# Substitutions in a nanobody against a Nocardioides GPP34 family phosphoprotein

The target was a GPP34 family phosphoprotein from Nocardioides.

Target sequence: MFQRLLKALGVPEGPAVIHAPVPARTTPSLAHEALLICINPVNGKLWDHTRHIWSAALLIELAHEGRLQVTGSGKATRHTLIGSSLLGDPDLDKALTRLELYRPGRKTMGQVDSLPHADYLIERLVADGLLVEERKAGVLFTRPRLHLTAAGRQAPAARVRSILLGEALPDERTALLVAALHVGMPSKLLVPKDRAKEADRRMREIAAGIGEAEKALISAVRAARARSEGGGDTGGGGG

Starting nanobody, numbered sequentially along the chain: EVQLVESGGGLVQAGGSLRLSCVASGITVSTSFLAWYRQPPGNERDWVATIEGGFPYYADSVKGRFTVSRDNAKNTLYLQMNSLEPEDTATYYCWDDDNRIWGQGTLVTVSS

Predicted starting complex, target first:
């Protein structure tokens, strides 16, 4: 009776899932690696229009780790959460916890923008010793400059560049990373300008070759990005 | 024990303003990941706004009209809602990511 009363009043029921603790994961998330690549080394800022790269990286890694069953494509993409165990990565686990807040079977594109954003990920990278923030005095609402530490300079930028130039083949994780970067990172920022056309073609080829679930999730993120740029609907993107 | 208590909801005419409060206990707002969600009558819960690393993020539907902020001295998260529309009618909830706790909600009704 008490639970029925709460439901009638519109109060959310208690937590949908209680997660047991899991060992901390030692492998960096794809979102961590992508963010380190997207820092402009000249001015210490993230490149423009990178917001949806993290959403894509988080979703495709959750799918790769067996946490999402995916159907459809584009705006019609839907996912179902599989299992209840955490991964032991703060970013992936926060993303998973936020996805649990939505009713099962709801369209993926309507959930994308509630996933962790750059400032959450930066806070995690600073806590892990990969970045340092430099804040300018007296300027509000300005993100601090970002500096890679020695540990953070082991980012996979050189690996991604060599793959885009055709000098190496990607392993499975690097192919997923490239696919996420392709959501918002122009190839001319990753390779020499005169090689950008070749690199862009290779990015598309690599992104087309990843798993079907991951491709569908990326297409949902692209749909969410298009909605944001077009002044989209409030009701979860044309569901 | 962690608790979140929302307040500030009520009936307001379209174009009006309200400020919602989420008073926290058992956690420190300045170091927590807190968010606002809303549930319109008969509809699913939607994300409204989050503050991460001191920076706000908004759903497209509220951007430019709503402002999320914190008052660390009062251990309180705020949602300032301006230019309210009937589509903003919902129960508004505060959410703590790390403890996975909802507040009890506060009802906002925007009349046309």
């Amino acid at each position: 009776m008490f639970q029925r009363l709460l439901k009638a009043l519109g109060v959310p029921e208690g937590p949908a899932v209680i997660h047991a603790p899991v060992p901390a994961r030692t492998t960096p998330s794809l979102a961590h690696e992508a963010l380190l690549i997207c820092i402009n080394p000249v001015n210490g800022k993230l490149w423009d229009h990178t917001r949806h790269i993290w959403s894509a990286a988080l979703l495709i890694e959750l799918a790769h780790e067996g946490r999402l069953q995916v159907t459809g494509s584009g705006k019609a993409t839907r996912h179902t959460l599989i299992g209840s165990s955490l991964l032991g990565d703060p970013d992936l686990d926060k993303a998973l916890t936020r996805l649990e807040l939505y009713r099962p079977g709801r369209k993926t594109m309507g959930q994308v923008d509630s996933l962790p954003h750059a400032d959450y990920l930066i806070e995690r990278l600073v806590a892990d010793g990969l970045l340092v923030e430099e804040r300018k005095a007296g300027v509000l609402f300005t993100r601090p400059r970002l500096h890679l530490t020695a540990a953070g300079r082991q980012a996979p930028a050189a690996r991604v560049r060599s793959i885009l130039l055709g000098e190496a083949l990607p392993d499975e994780r690097t192919a997923l990373l490239v696919a996420a970067l392709h959501v918002g990172m122009p190839s001319k920022l990753l390779v020499p300008k005169d090689r950008a056309k070749e690199a862009d073609r290779r990015m598309r080829e690599i992104a087309a070759g990843i798993g079907e679930a991951e491709k569908a999730l990326i297409s949902a993120v692209r749909a969410a990005r298009a909605r944001s740029e077009g002044g989209g609907d409030t009701g979860g993107g044309g569901g | 024990e962690v608790q979140l208590v929302e307040s500030g909801g009520g009936l307001v005419q379209a174009g009006g303003s309200l400020r919602l409060s989420c008073v926290a206990s058992g956690i420190t707002v300045s170091t927590s990941f807190l968010a606002w969600y809303r549930q319109p009558p008969g509809n699913e819960r939607d994300w409204v706004a989050t503050i991460e690393g001191g920076f706000p993020y908004y759903a497209d539907s509220v951007k430019g009209r709503f402002t999320v902020s914190r008052d660390n001295a009062k251990n309180t998260l705020y949602l300032q809602m301006n230019s309210l529309e009937p589509e903003d009618t919902a129960t508004y909830y505060c959410w703590d990511d790390d403890n996975r706790i909802w507040g009890q909600g506060t009802l906002v009704t925007v009349s046309s």

All structures and binding outcomes here were predicted by computer, and none was measured in an assay.

## E52I + F55N

The E52I + F55N mutant was far inferior to the starting design by the score. In the binder's CDR2, E52 had formed a salt bridge with target R98 and hydrogen bonds to the backbone of target H117 and Y120. Binder F55 had rested against target D119, T142 and R143.

Isoleucine cannot make those polar bonds, and asparagine offers less packing surface than phenylalanine. Either loss could have mattered, but the mutant had no reliable modelled complex to inspect. The starting design remained the parent.

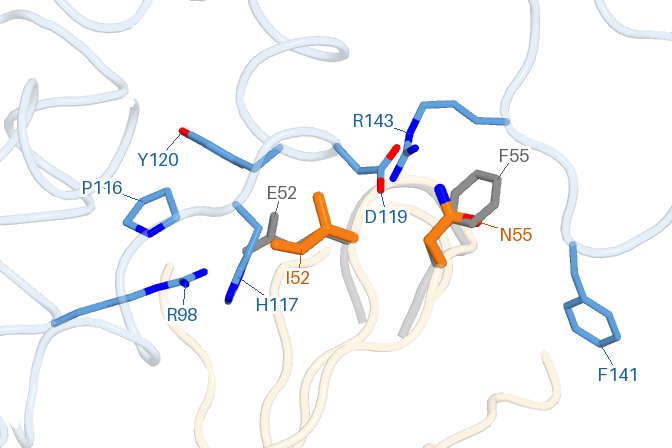
E52I + F55N overlaid on the parent's pose near target R98, H117, Y120 and R143, with old side chains gray, new ones orange and target residues blue. In every panel, a dashed line is a polar contact in that particular model; a bond that most other predictions lack is treated as absent in the text.

## D97L + D98Q

The calculation strongly disfavored D97L + D98Q. In the parent, these CDR3 aspartates faced a basic stretch of target helix, where binder D97 paired with target K94 and R98, and binder D98 with target K94. Leucine and glutamine are neutral, so the lost charge pairing was a likely reason the mutant could not be placed with confidence.

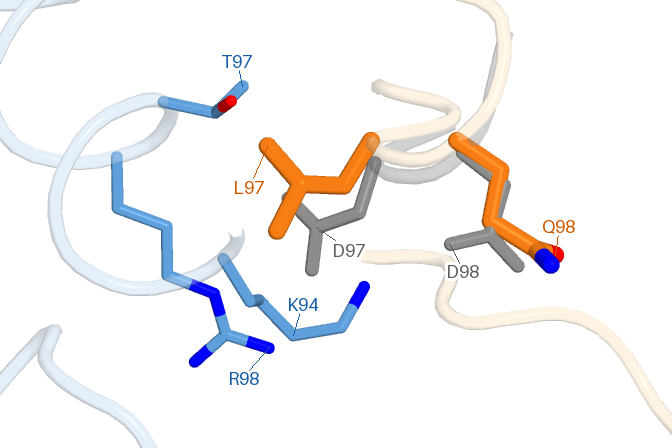
D97L + D98Q superimposed on the parent's pose beside target K94, T97 and R98.

## D97N + R100V

D97N + R100V also scored as far inferior to the parent. Asparagine kept roughly the shape of binder D97 without the charge that had complemented target K94 and R98. Valine was too short and nonpolar to imitate binder R100, which had lain along target T97 and hydrogen-bonded to the backbone of target V17. No dependable pose emerged, and the effects of these CDR3 substitutions could not be separated.

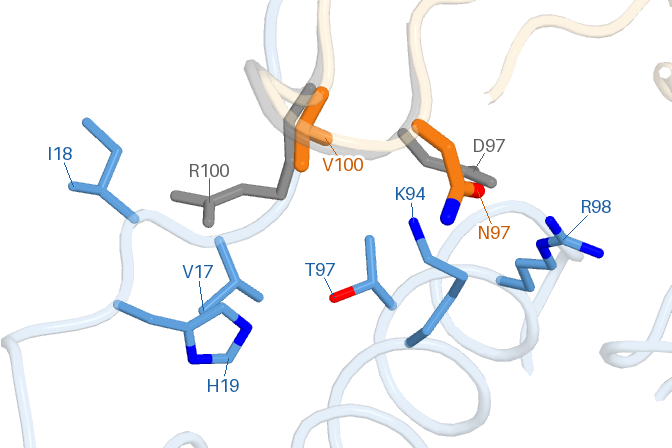
D97N + R100V on the parent's pose, with target V17, K94, T97 and R98.

## E52I + F55Y

E52I + F55Y was heavily disfavored by the calculation. Tyrosine preserved an aromatic ring at binder position 55, where phenylalanine had met target D119, T142 and R143, yet the binding mode was again unresolved. Because a mild and a drastic change at 55 fared alike alongside E52I, suspicion fell on losing the glutamate's bonds to target R98 and the nearby backbone. E52I was not tested alone, however.

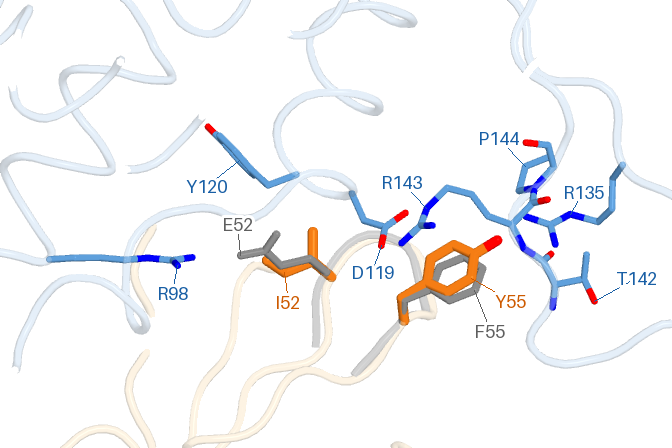
E52I + F55Y laid over the parent's pose among target R98, D119, Y120, T142 and R143.

## F55I + Y57H

By the score, F55I + Y57H was far superior to the starting design, and it became the parent. In CDR2, binder I55 still touched target D119 and T142 but no longer reached R143. Binder H57 kept the tyrosine's packing against target H117 and a hydrogen bond to target D119. It gave up packing on D119, along with the bonds to that residue's backbone and to target R143.

Elsewhere, binder W95 and R100 gained contact with target P15, while binder E52 came close to the similarly charged target D119. Perhaps the compact, polar histidine fitted this site more easily, but the contacts did not explain so large a gain, and neither substitution was isolated.

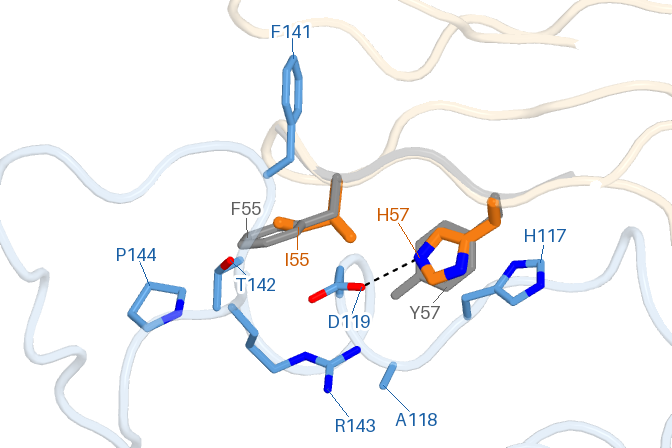
F55I + Y57H beside target H117, D119, T142 and R143.

## F33M + I55F

The calculation favored F33M + I55F over the parent. In CDR1, binder F33 had leaned on target Y120 and E123, whereas the flexible methionine lay against target Y120 and K94. Restoring binder F55 recovered the contact with target R143, whose flat guanidinium group can suit an aromatic neighbor.

Binder D97 gained a backbone hydrogen bond to target K94. Binder E52 picked up target P116 and no longer sat close to the charge of D119, though it lost its bond to the Y120 backbone. Binder W95 also let go of target P15. Either substitution might have driven the gain. This mutant became the parent, carrying F33M + Y57H relative to the start.

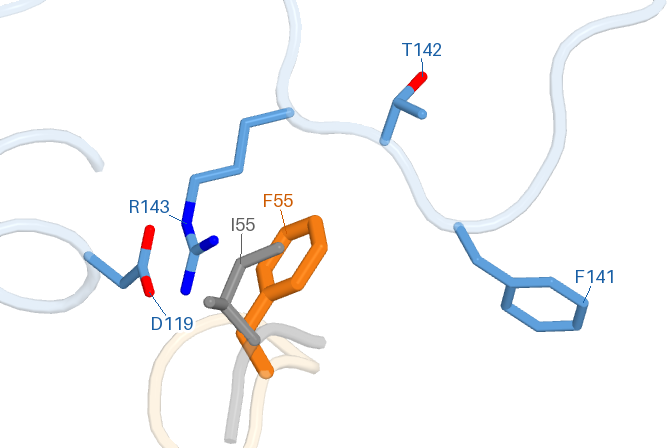
I55F next to target D119, F141, T142 and R143.

## T50N + D98G

T50N + D98G was inferior by the score and was not kept. Binder T50 in CDR2 had only grazed target R98, and asparagine made similarly marginal contact with target R98 and H117. Glycine at binder position 98 removed the salt bridge to target K94 and may have loosened CDR3, since the neighboring D97 also lost its backbone bond to that lysine. Added packing by binder F55 and H57 apparently did not compensate.

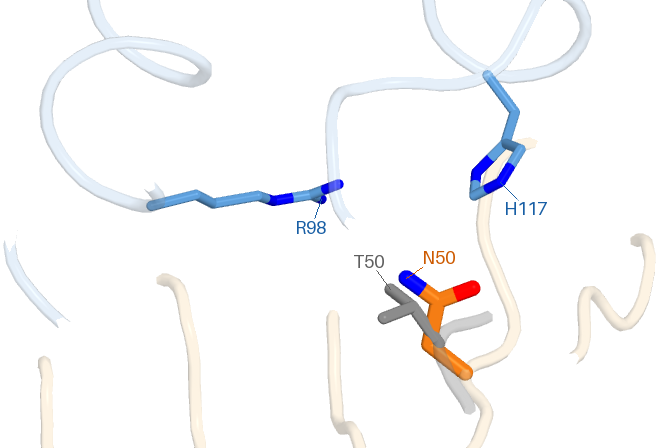
T50N with target R98 and H117.

## F55K + R100M

The F55K + R100M mutant was strongly disfavored by the calculation. In this parent, binder R100 hydrogen-bonded to the backbone of target V17 and T97 and formed a salt bridge with target E100. Methionine could supply length but not those interactions. Lysine at binder position 55 replaced a packing ring with a positive charge near both target D119 and R143. Without a trustworthy pose, either explanation remained an inference.

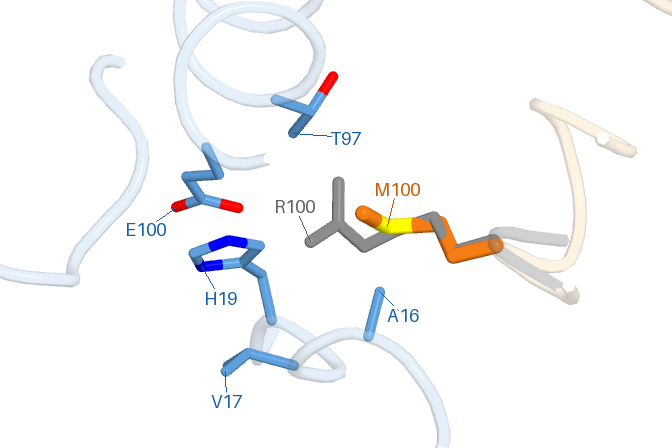
R100M set on the parent's pose near target V17, T97 and E100.

## M33L + H57N

M33L + H57N came out far inferior to the parent by the score. Binder L33 kept the contact with target Y120 but lacked methionine's contact with target K94. Binder N57 still lay against target H117 and hydrogen-bonded to it, in place of histidine's bond to target D119.

The hydrogen bonds from binder D60 to target S228 and from the binder D97 backbone to target K94 also disappeared. Shorter reach at either substituted position may have contributed, although the contact changes looked modest for such a large drop.

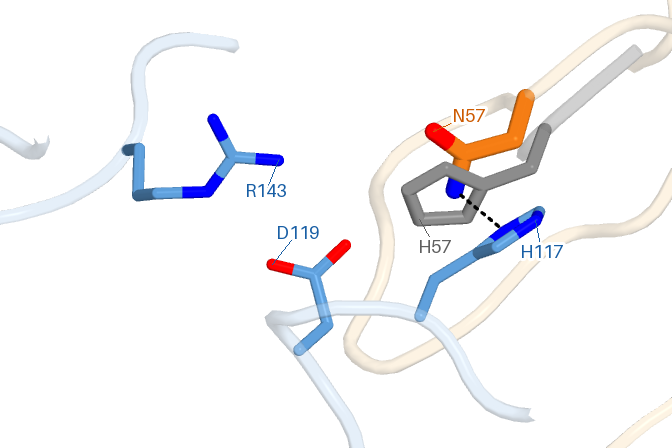
H57N alongside target H117, D119 and R143.

## T50L + D98A

The calculation disfavored T50L + D98A by a wide margin. Leucine at binder position 50 added bulk but still only brushed target R98, and alanine at binder position 98 gave up the salt bridge to target K94. Binder E52 also lost its packing against target P116 and H117, possibly because the leucine disturbed CDR2. As with D98G, removing the acid coincided with a poorer result, but position 50 had changed both times.

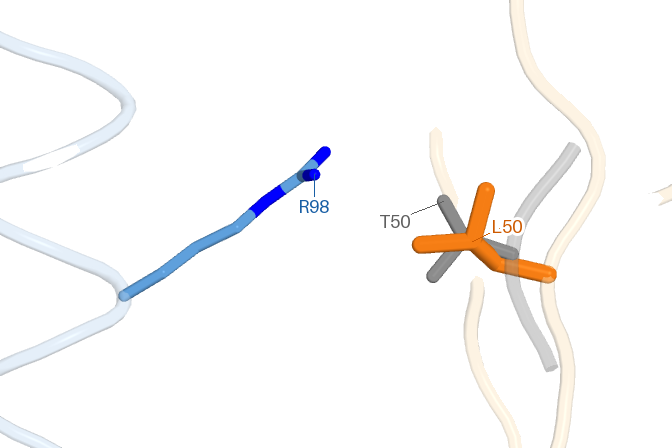
T50L near target R98.

## H57F + R100K

H57F + R100K was far inferior by the score. Phenylalanine kept a ring at binder position 57 but could not hydrogen-bond to target D119. Lysine kept the charge at binder position 100 but lacked arginine's broad, hydrogen-bonding head, and arginine had engaged target V17, T97 and E100 together. The mutant's placement was uncertain, suggesting that at one or both sites a ring or a charge alone was not enough.

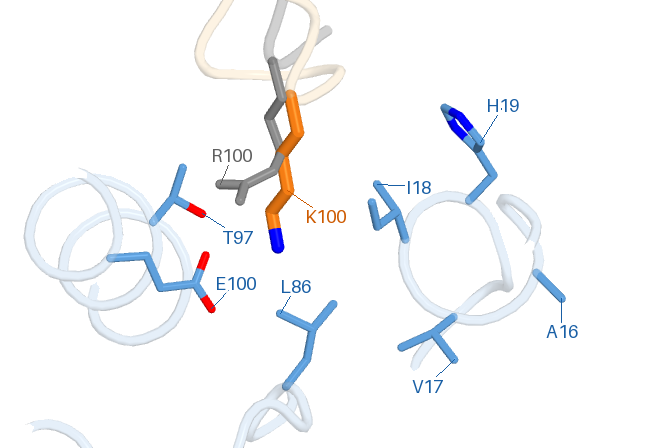
R100K among target V17, H19, T97 and E100.

## G53E + R100Q

Against the parent, G53E + R100Q was sharply disfavored by the calculation. Binder G53 in CDR2 had sat at the edge of target D119 and E123, so a glutamate there risked both crowding and charge repulsion. Glutamine at binder position 100 could still donate hydrogen bonds but could not form the salt bridge with target E100. The prediction gave no firm complex to distinguish these possibilities.

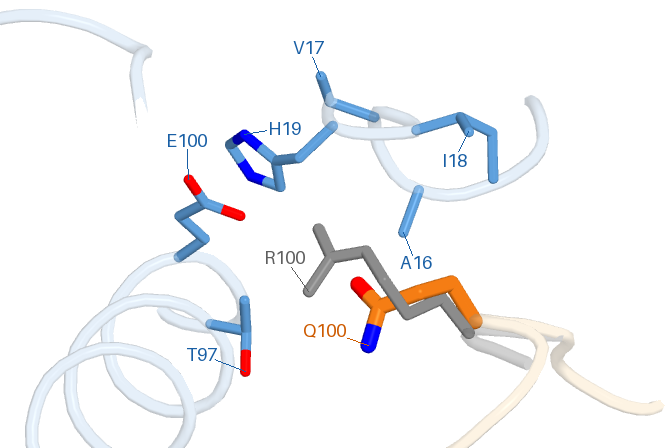
R100Q overlaid on the parent's pose by target V17, T97 and E100.

## E52R + D97F

The score rated E52R + D97F far inferior to the parent. Binder E52 and D97 had both paired with target R98, and D97 with target K94 as well. Arginine reversed one charge, and phenylalanine replaced the other with a bulky hydrophobic ring. That probably left the target's basic patch poorly matched, and no convincing pose was found.

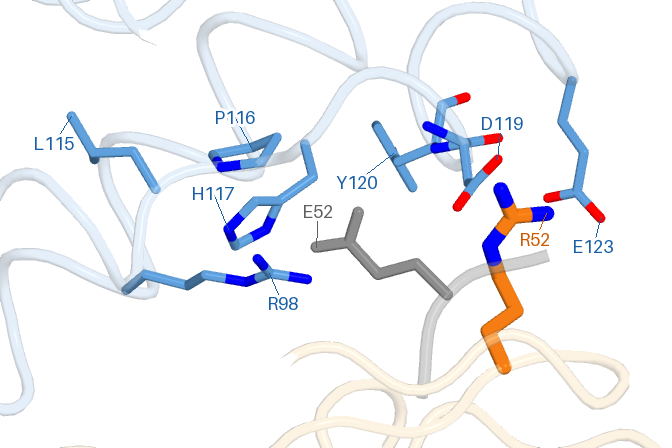
E52R on the parent's pose, surrounded by target R98, P116, H117 and Y120.

## E52P + D97L

E52P + D97L was likewise strongly disfavored by the calculation. It removed the same binder acids from around target K94 and R98 without adding a positive charge, so repulsion from a new side chain did not seem necessary for a large drop. Proline may also have distorted CDR2, though the modelled complex was too uncertain to tell.

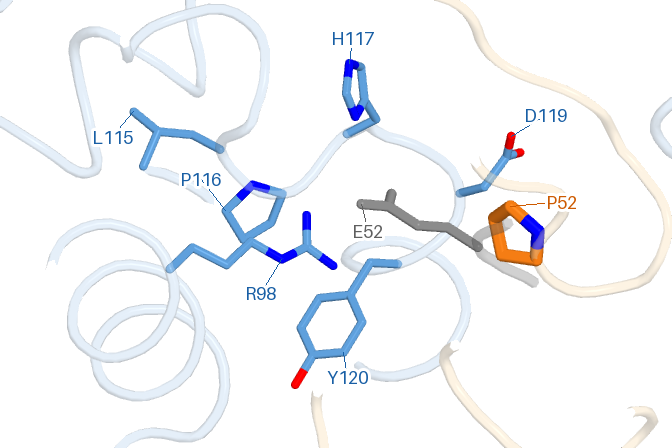
E52P superimposed on the parent's pose near target R98, P116, H117 and Y120.

## E52D + R100L

E52D + R100L proved far inferior by the score, leaving the parent unchanged. Aspartate retained the charge of binder E52 but, being a methylene shorter, might not have spanned target R98 and H117. Leucine at binder position 100 could not reproduce the polar bonds to target V17, T97 and E100. With no reliable pose, and with every other R100 mutant also faring badly, the cost of E52D itself stayed unknown.

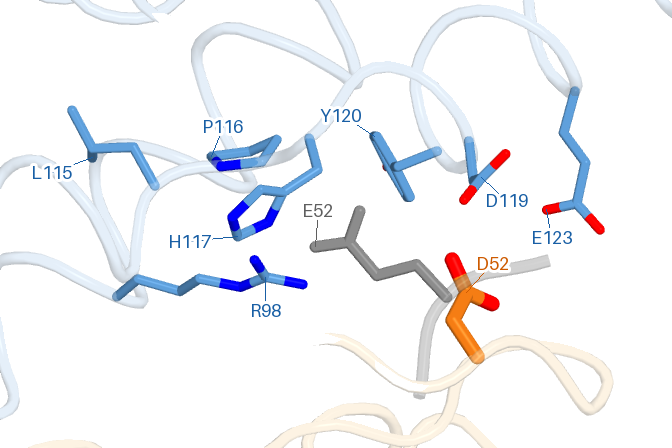
E52D laid over the parent's pose beside target R98, P116, H117 and Y120.

## The best design and what the target wants

The best design was F33M + Y57H, which was far superior to the start by the score and had a confidently predicted interface.

Its sequence: EVQLVESGGGLVQAGGSLRLSCVASGITVSTSMLAWYRQPPGNERDWVATIEGGFPHYADSVKGRFTVSRDNAKNTLYLQMNSLEPEDTATYYCWDDDNRIWGQGTLVTVSS

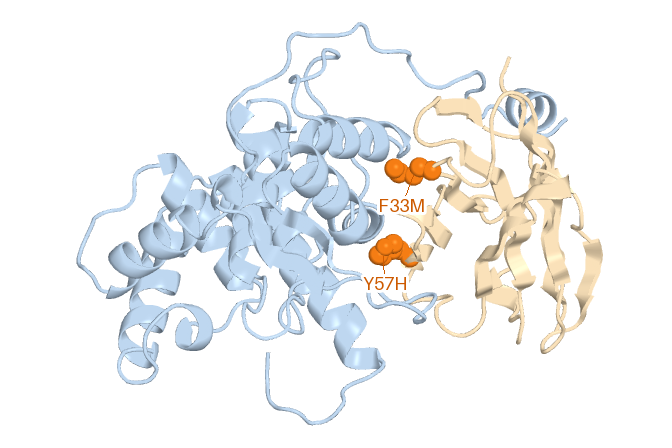
The whole complex, with the target pale blue, the binder pale orange and the F33M + Y57H side chains as orange spheres.

The predictions favored acids facing target K94 and R98, supplied by binder E52, D97 and D98. They also favored arginine at binder position 100, reaching target E100 and the backbone of V17 and T97. Every mutant that altered binder E52, D97 or R100 lacked a reliable pose, although substitutions always came in pairs.

Around these charges, the favored binder had a flexible hydrophobic M33 against target K94 and Y120, and a hydrogen-bonding H57 ring at target H117 and D119. Binder position 55 suited a hydrophobic side chain, with phenylalanine in the best design and isoleucine also accommodated.

The binder's framework contributed modelled contacts too, though it was never varied. Its Y37 and W102 joined W95 of CDR3 around target L101, its E44 and D46 met the target's R103/R106 patch, and its W47 rested on target D113, S114 and H117.

For predicted binding, the changes to avoid were neutralizing or reversing the binder's acids at 52, 97 and 98, and replacing its R100. More tentatively, the predictions also argued against lysine at binder position 55 and an added acid at binder position 53, beside target D119 and E123.